# A minibinder against a DUF192 domain-containing protein

A surface that mixes exposed hydrophobic side chains with charged ones poses a double problem: a partner has to cover the first kind without stripping water from the second and offering nothing in return. This site, on a DUF192 domain-containing protein from Alphaproteobacteria, was such a surface, its helices and loops bearing tryptophans and methionines alongside arginines, a lysine and acidic residues.

Target sequence: MSHATTFIPTLRRHAPVIVWIIALATLWSASPVQAQQELPLEILVIETLAGKHLFQVEVARTDTQRAVGLMWRERMDPNKGMLFDFKNERFVTMWMKNTPLSLDMLFISIDGRIATIATHTRPYSTERIHSGVKIGAVLELLAGTAERLGIAPGDLVRHSMFGDPP

Starting binder, 71 residues: MINFYDDDMSEERGKKVGLDIFKNYLSPEQKAEVLKKFAEKPDEEAKAKNEDDLIALAGYYYFFIEDEEEE

A model of the two together, with the target as the first chain:
Amino acid sequence: MSHATTFIPTLRRHAPVIVWIIALATLWSASPVQAQQELPLEILVIETLAGKHLFQVEVARTDTQRAVGLMWRERMDPNKGMLFDFKNERFVTMWMKNTPLSLDMLFISIDGRIATIATHTRPYSTERIHSGVKIGAVLELLAGTAERLGIAPGDLVRHSMFGDPP
Amino acid sequence: MINFYDDDMSEERGKKVGLDIFKNYLSPEQKAEVLKKFAEKPDEEAKAKNEDDLIALAGYYYFFIEDEEEE
């Protein structure tokens, strides 16, 4: 009998979905080239009692850019960060899903003042981190940066999104 | 990274963003993870009308709806 013509090619593919997904992933380029591209860097300054501190930040301005954030970023220079621009004041909830870096999250009012800071966020956590008040931006820096530089609530963040010149 | 904010991320808007992330920001390994997580939601998976809609729903749930054990 011609088993090949009617034979289901496999055991019905009752293999776990996980096996199928892994096989599919390995069929694609498999290139470890990271899929995420850095956004253009912009200068940002934080004015503290101890002085001014300059950072080069990527700015997430679209829904897509904000949703991705620093997901899958394994490294970030200490003088860099990501500024999330929400355009107008609102309550914001952040999380660390797919985020290997530990971060300090600065919740910033639309006038550039730091309202609150969440420090040393737990990598990969899906625990929600709430702004608690209406804010216009979030700045993510490497964990420990706020303490090291004396950055505190009430400090002023200077960037063009707050009306500052470049 | 943002989970959600005061403005609701409507299903329509979230599916558009989820598809965009999937197509333009994910490696093959990351794409597999998104699809794997969505396969854990068979009722939602069954709602997909075609492959693009499946991907959009998977991205939507992964980036805006998926809820693990927050508090």

Nothing here was measured, and every structure and effect on binding is a computed prediction. Each candidate was made from the template, the best design up to that point, and compared with it.

## K16E

Lys16, in the binder's first helix, had no steady contact with the target. The K16E variant, modelled in complex, was seemingly no different as a binder, and the template stayed. Glu16 was equally unengaged, which probably explained why the charge could be reversed. Elsewhere, binder Phe4 lost its backbone hydrogen bond to target Thr93.

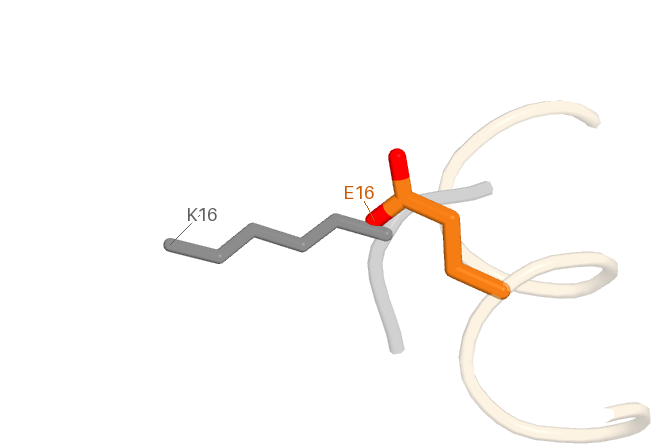
K16E, with no target residue near enough to draw; in the close-ups, old side chains are gray, new ones orange and target residues blue. These views use one predicted model apiece and draw its polar contacts as dashes; some don't hold up in repeat predictions, and the text doesn't count them.

## E69N

Glu69, in the binder's C-terminal tail, had no lasting partner in the starting complex. E69N appeared inconsequential for predicted binding and was not kept. Asn69 found no partner either, so in this pose the charge apparently had little to do.

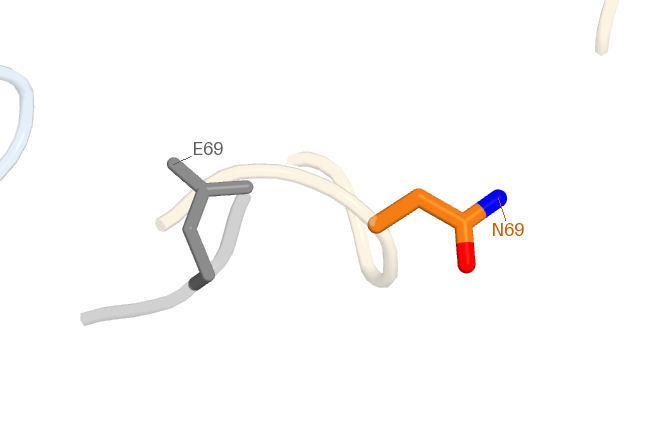
E69N, with the old binder laid onto the new pose and no target residue in range.

## M1Q/Q30E/K31R/A32E

The binder's Met1 lay against target Trp95 and its Gln30 against target Trp72, while Lys31 and Ala32 were free. With these mutations, binding was likely to be comparable, and the template was unchanged. Gln1 hydrogen-bonded to target Leu70, Trp95 and Thr99, and Glu30 to Trp72, but binder Phe4 left target Thr93 and Arg128. Gains and losses may have cancelled.

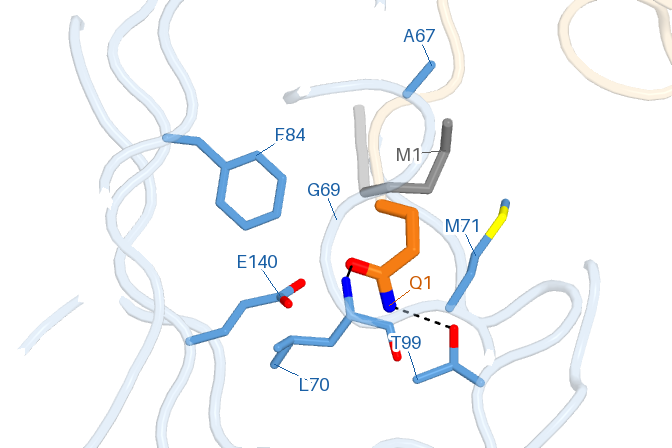
M1Q among target Ala67, Gly69, Leu70, Met71, Phe84, Thr99 and Glu140.

## Y5K/S27I/A32F/K36V

Of these binder residues only Tyr5 was engaged, resting on target Phe86 and Arg90. Where the mutations were made, predicted affinity was preserved, though the candidate was not adopted. The pose shifted, Lys5 merely grazed target Phe91 and Thr93, and the new hydrophobic side chains found little or nothing to cover. The Tyr5 contacts therefore seemed dispensable.

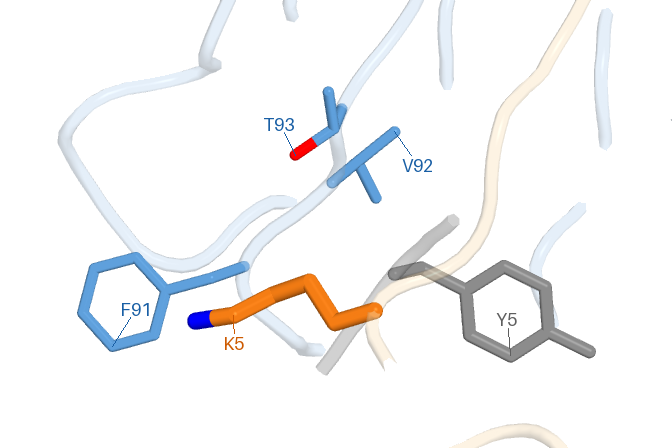
Y5K near target Phe91, Val92 and Thr93, with the old binder laid onto the new pose.

## N3D/F4P/K36R/E66D

Binder Phe4 shared a backbone hydrogen bond with target Thr93 and packed against that residue and Arg128. Asn3 and Glu66 brushed the region of target Trp95, and Lys36 was free. The modelled variant was seemingly a stronger binder and became the template.

Pro4, which has no backbone NH, made no steady contact. Asp3 took over the bond to Thr93 and formed a salt bridge with Arg128, while Asp66 made a backbone hydrogen bond to target Lys97. Better anchoring of both ends of the binder was a plausible cause, but no mutation could be credited alone.

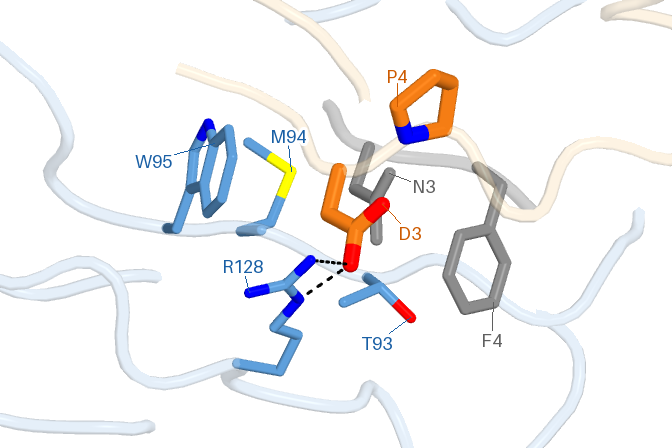
N3D and F4P beside target Thr93, Met94, Trp95 and Arg128.

## I21V/E45A/N50P/E69R

Binder Ile21 packed against target Val68, and Glu45 and Asn50 skimmed target Val17 and Trp20, respectively. In the new template, Glu69 formed a salt bridge with target Arg122 and lay against Ser125 and Thr126. The mutations appeared detrimental to predicted binding and were dropped. Val21 still reached Val68, but the other new residues held no contacts. Replacing an arginine's acidic partner with another arginine was one likely cost.

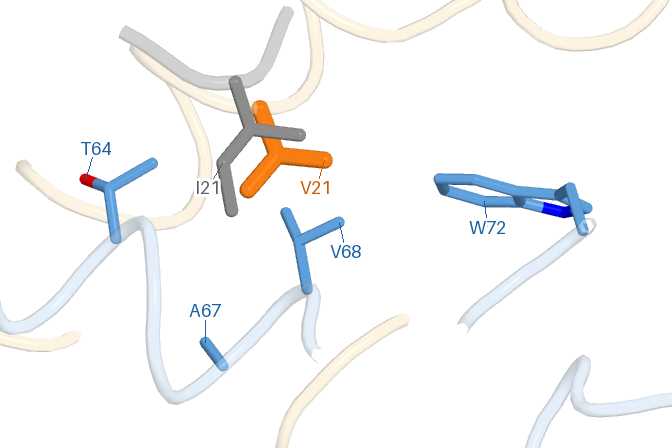
I21V with target Thr64, Ala67, Val68 and Trp72.

## E69D

This mutation shortened binder Glu69, the partner of target Arg122, by one methylene. With E69D, binding was likely to be poorer, so the template stood. Asp69 had no steady contact, and binder Asp67 lost a salt bridge to target Arg128. Once the tail was docked, reach apparently mattered as well as charge; the earlier tolerance of asparagine belonged to a template in which Glu69 was unengaged.

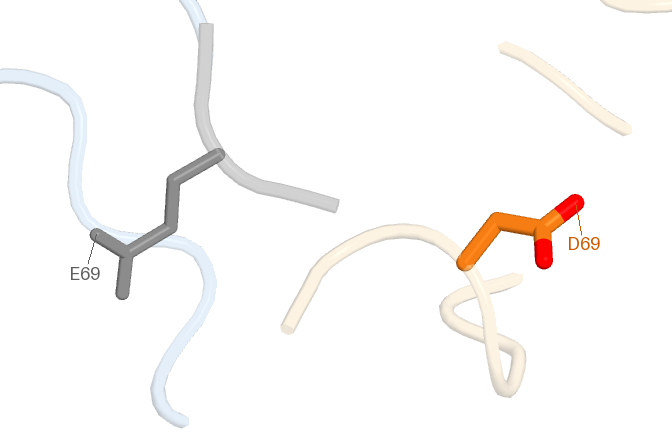
E69D, with the old binder laid onto the new pose and no target residue close enough to show.

## D3N/L19K/E29K/F38L

Binder Asp3 held the backbone bond to target Thr93 and the salt bridge to Arg128, whereas Leu19, Glu29 and Phe38 had no steady partners. With these mutations the computed affinity climbed, and the candidate became the template.

The restored Asn3 packed against Thr93 and Trp95 but gave up both polar links, which were evidently not essential. Binder Tyr62 gained a hydrogen bond to target Asn98. The other mutations made no contacts, so any contribution from them was presumably indirect.

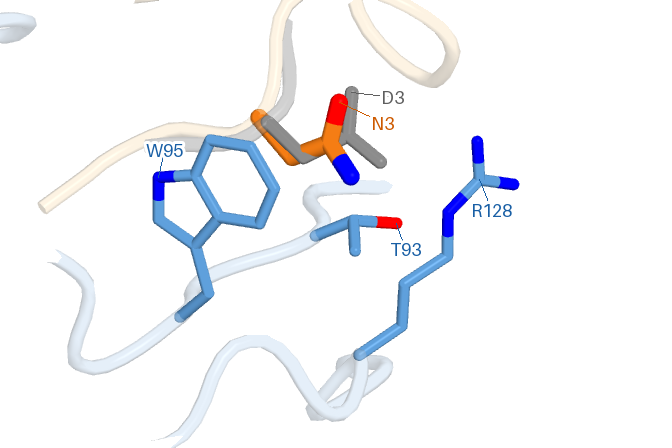
D3N beside target Thr93, Trp95 and Arg128.

## D6L/I55V/Y62K/F63L

In the binder's fourth helix, Ile55 touched target Trp28, Tyr62 packed against and hydrogen-bonded to Lys97 and Asn98, and Phe63 lay on Met71 and Trp72. Asp6, in the N-terminal loop, was free. The modelled variant was seemingly a much weaker binder and was set aside.

The pose shifted. Lys62 moved to Trp72, Leu63 kept Met71 but lost the tryptophan, and Val55 lost contact, although Leu6 reached target Thr93. Removing neighbouring aromatic rings and placing a positive charge near Lys97 probably contributed.

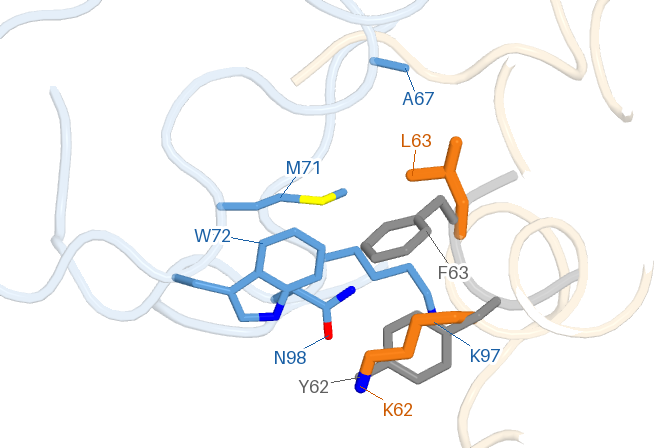
F63L and Y62K with target Ala67, Met71, Trp72, Lys97 and Asn98.

## N3F/Y5F/I21L/D66E

Binder Asn3 rested on target Thr93 and Trp95, Tyr5 grazed Arg128, Ile21 met Val68, and Asp66 made its backbone bond to Lys97. The mutations appeared severely detrimental to predicted binding and were not kept.

In a shifted pose, Phe3 retained only Trp95, Leu21 spread onto target Thr64, and Glu66 paired with Arg128. Binder Asp67 lost its backbone bond to target Thr126, and Glu69 its bridge to Arg122. The new salt bridge may have come at the cost of the tail's alignment.

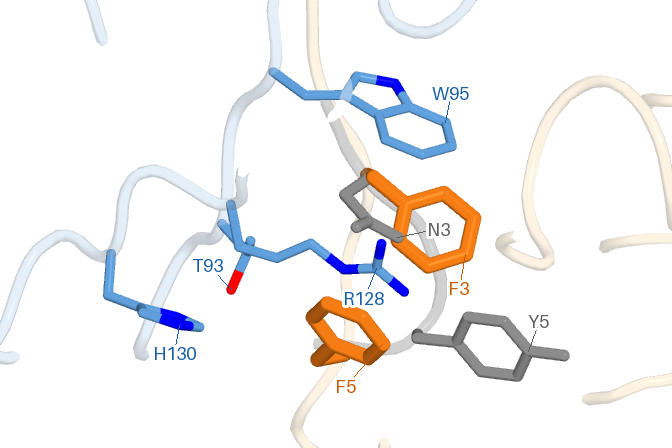
N3F and Y5F near target Thr93, Trp95, Arg128 and His130.

## E45A

Glu45, in the binder's third helix, now packed against the target's Val17. With E45A alone, binding was likely to be poorer, and the template stayed. Ala45 only skimmed the target's Val17 and Ile21, while the binder's tail lost its links to Lys97, Thr126 and Arg122, and Asp66 turned to Arg128. Lost packing may have mattered, though it did not readily explain the rearranged tail.

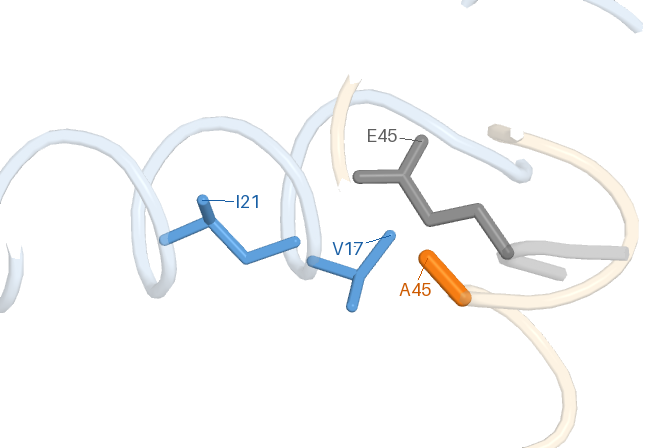
E45A beside the target's Val17 and Ile21.

## N3I/P28A/K31Y/A32P

Binder Asn3 lay on target Thr93 and Trp95; in the second helix, Pro28 touched target Ser29, Lys31 touched Trp28, and Ala32 was free. With these mutations, predicted affinity slipped, and the candidate was dropped.

Ile3 made the backbone bond to Thr93, and Tyr31 covered target Leu24, Ala25 and Trp28. However, Ala28 lost contact, the pose moved, the tail's backbone bonds broke, and binder Lys37 approached the like-charged target Lys97. A proline within the helix may have distorted it.

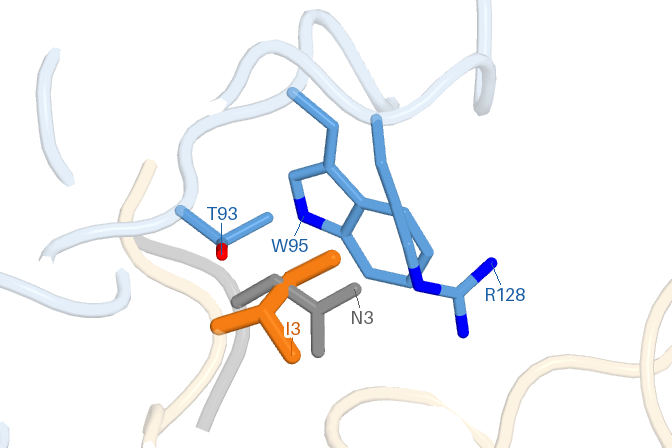
N3I with target Thr93, Trp95 and Arg128.

## I2Y/M9Y/N24L/F63W

Binder Ile2 packed against target Ala67, Met9 against Asp63, and Phe63 against Met71 and Trp72, while Asn24 brushed Gln34. The variant, modelled with the target, was seemingly a weaker binder and did not replace the template.

Tyr2 engaged target Arg66, Phe86 and Val92, and Trp63 kept the partners of Phe63, but Tyr9 found none. The pose shifted, and binder Tyr62 and Asp66 lost contacts with target Lys97. The added bulk may have unseated the binder.

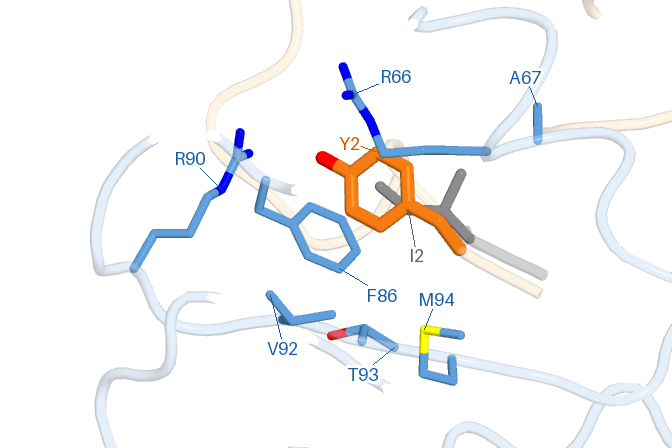
I2Y among target Arg66, Ala67, Phe86, Arg90, Val92, Thr93 and Met94.

## D6R/M9R/E51M/Y62E

Binder Asp6 was free, Met9 touched target Asp63, Glu51 touched Leu24, and Tyr62 engaged Lys97 and Asn98. These mutations appeared strongly detrimental to predicted binding and were discarded.

Arg9 did not pair with Asp63, Met51 moved to target Ala23, and Glu62 retained only the backbone bond to Lys97. The pose shifted, with the acidic tail turning to target Arg128. Both charged replacements of Tyr62 had now accompanied large losses, suggesting a role for the ring, though neither was tested alone.

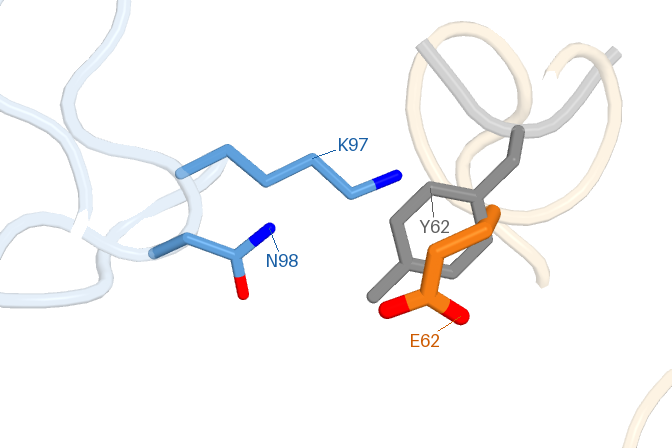
Y62E beside target Lys97 and Asn98.

## E33Y

Glu33, in the binder's second helix, had no steady contact with the target. With E33Y, binding was likely to be better, and this candidate became the template. Tyr33 made no steady contact either, and binder Gln30 left target Trp72. The contacts did not explain the gain.

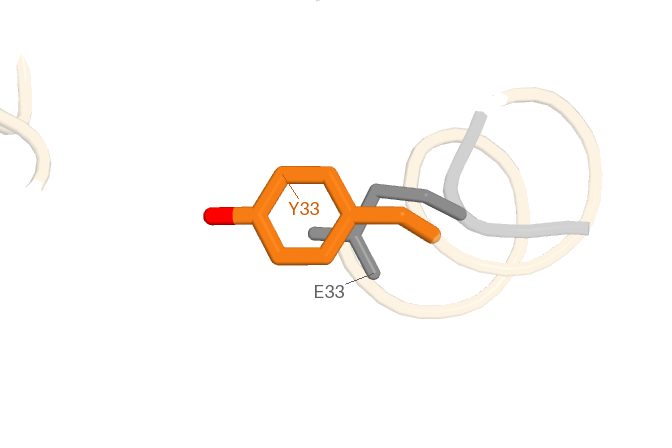
E33Y, with no target residue within drawing distance.

## V17L

The binder's Val17, in its first helix, packed against target Asp63 and Thr64. Where V17L was made, predicted affinity fell sharply, and valine was retained. Leu17 touched the same residues, and binder Gln30 even regained target Trp72. The contacts thus gave no clear cause, but the longer side chain may have fitted poorly where the two helices met.

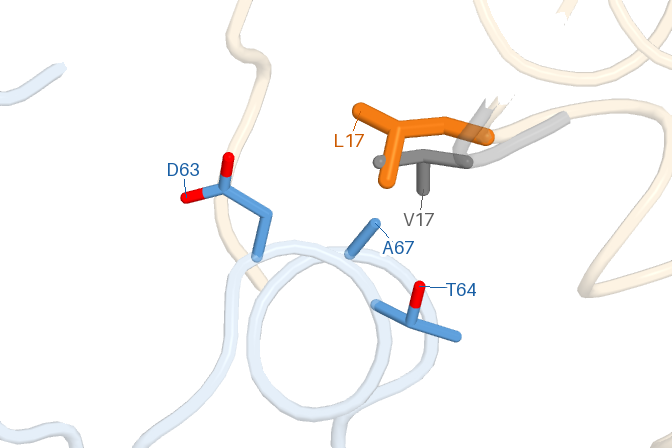
V17L against target Asp63, Thr64 and Ala67.

## E51P

Glu51, in the binder's fourth helix, rested on target Leu24. The modelled E51P variant was seemingly no different as a binder, so the template stayed. Pro51 lost that contact, while binder Glu69 gained a hydrogen bond to target Thr126. Proline was perhaps tolerated because the position lay at the start of the helix, where a backbone NH is not needed.

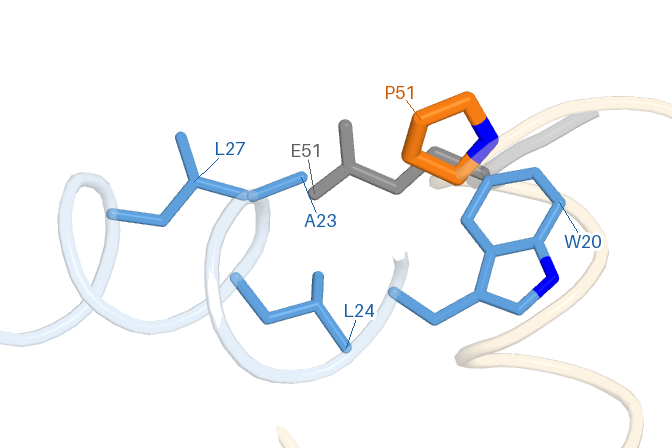
E51P near target Trp20, Ala23, Leu24 and Leu27.

## E51S

Here binder Glu51, lying against target Leu24, was exchanged for a small polar residue. E51S appeared inconsequential for predicted binding and was not adopted. Ser51 had no steady partner, and binder Leu35 also left Leu24. As with proline, the result suggested that the glutamate's contact contributed little.

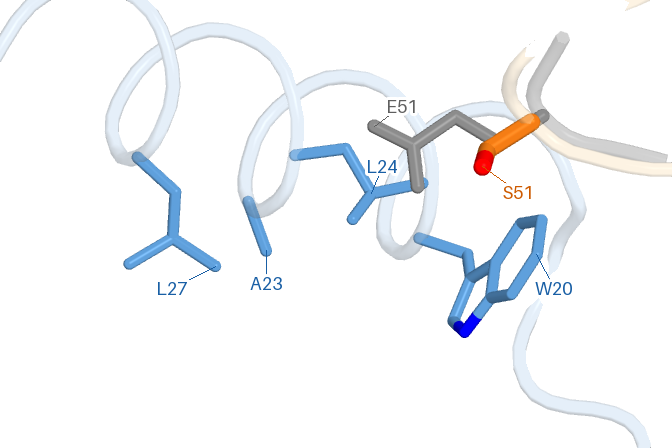
E51S near target Trp20, Ala23, Leu24 and Leu27.

## The resulting design

The best design overall was the E33Y candidate, which carried F4P/L19K/E29K/E33Y/K36R/F38L/E66D relative to the start. It was predicted to bind far better than the starting design, with a confidently modelled interface.

Final sequence: MINPYDDDMSEERGKKVGKDIFKNYLSPKQKAYVLRKLAEKPDEEAKAKNEDDLIALAGYYYFFIDDEEEE

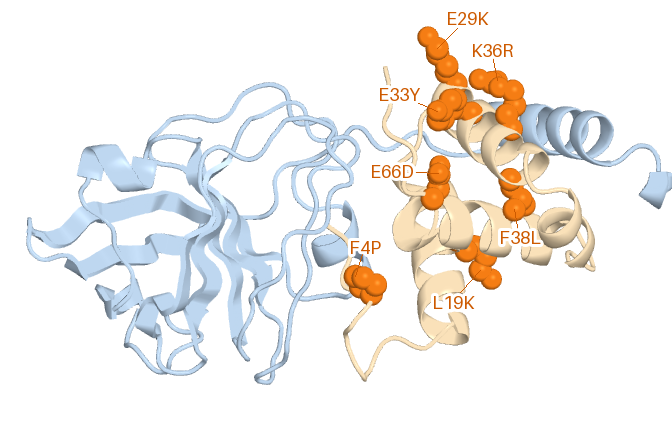
The final complex, with the target pale blue, the binder pale orange and the side chains that differ from the start shown as orange spheres.

## What the target wanted from a binder

The predictions favored a close fit of the binder's first helix against target Asp63, Thr64 and Val68. Compact valine at position 17 was strongly preferred to leucine, and it was flanked by Arg13 pairing with Asp63, Asp20 hydrogen-bonding to Thr64, and Ile21 and Tyr25 covering Val68. In the fourth helix they favored keeping the aromatic Tyr62 against target Lys97 and Asn98, and Phe63 against Met71 and Trp72, although that evidence came from combined mutations. Binder Phe22, Leu35, Leu54 and Ile55 supplied hydrophobic cover for the target helix bearing Trp20, Leu24 and Trp28.

The predictions also favored an acidic tail in a particular alignment, with binder Asp66 at target Lys97, Asp67 at Thr126, and a full-length glutamate at position 69 reaching Arg122. Glutamate was preferred to alanine at binder position 45, and tyrosine to glutamate at 33, the latter for no visible reason. Positions 16 and 51 were tolerant, and the N-terminal loop could exchange partners. The changes to avoid, on these predictions, were leucine at 17, a shortened side chain at 69, probably a charge at 62, and new contacts gained at the expense of the tail's position.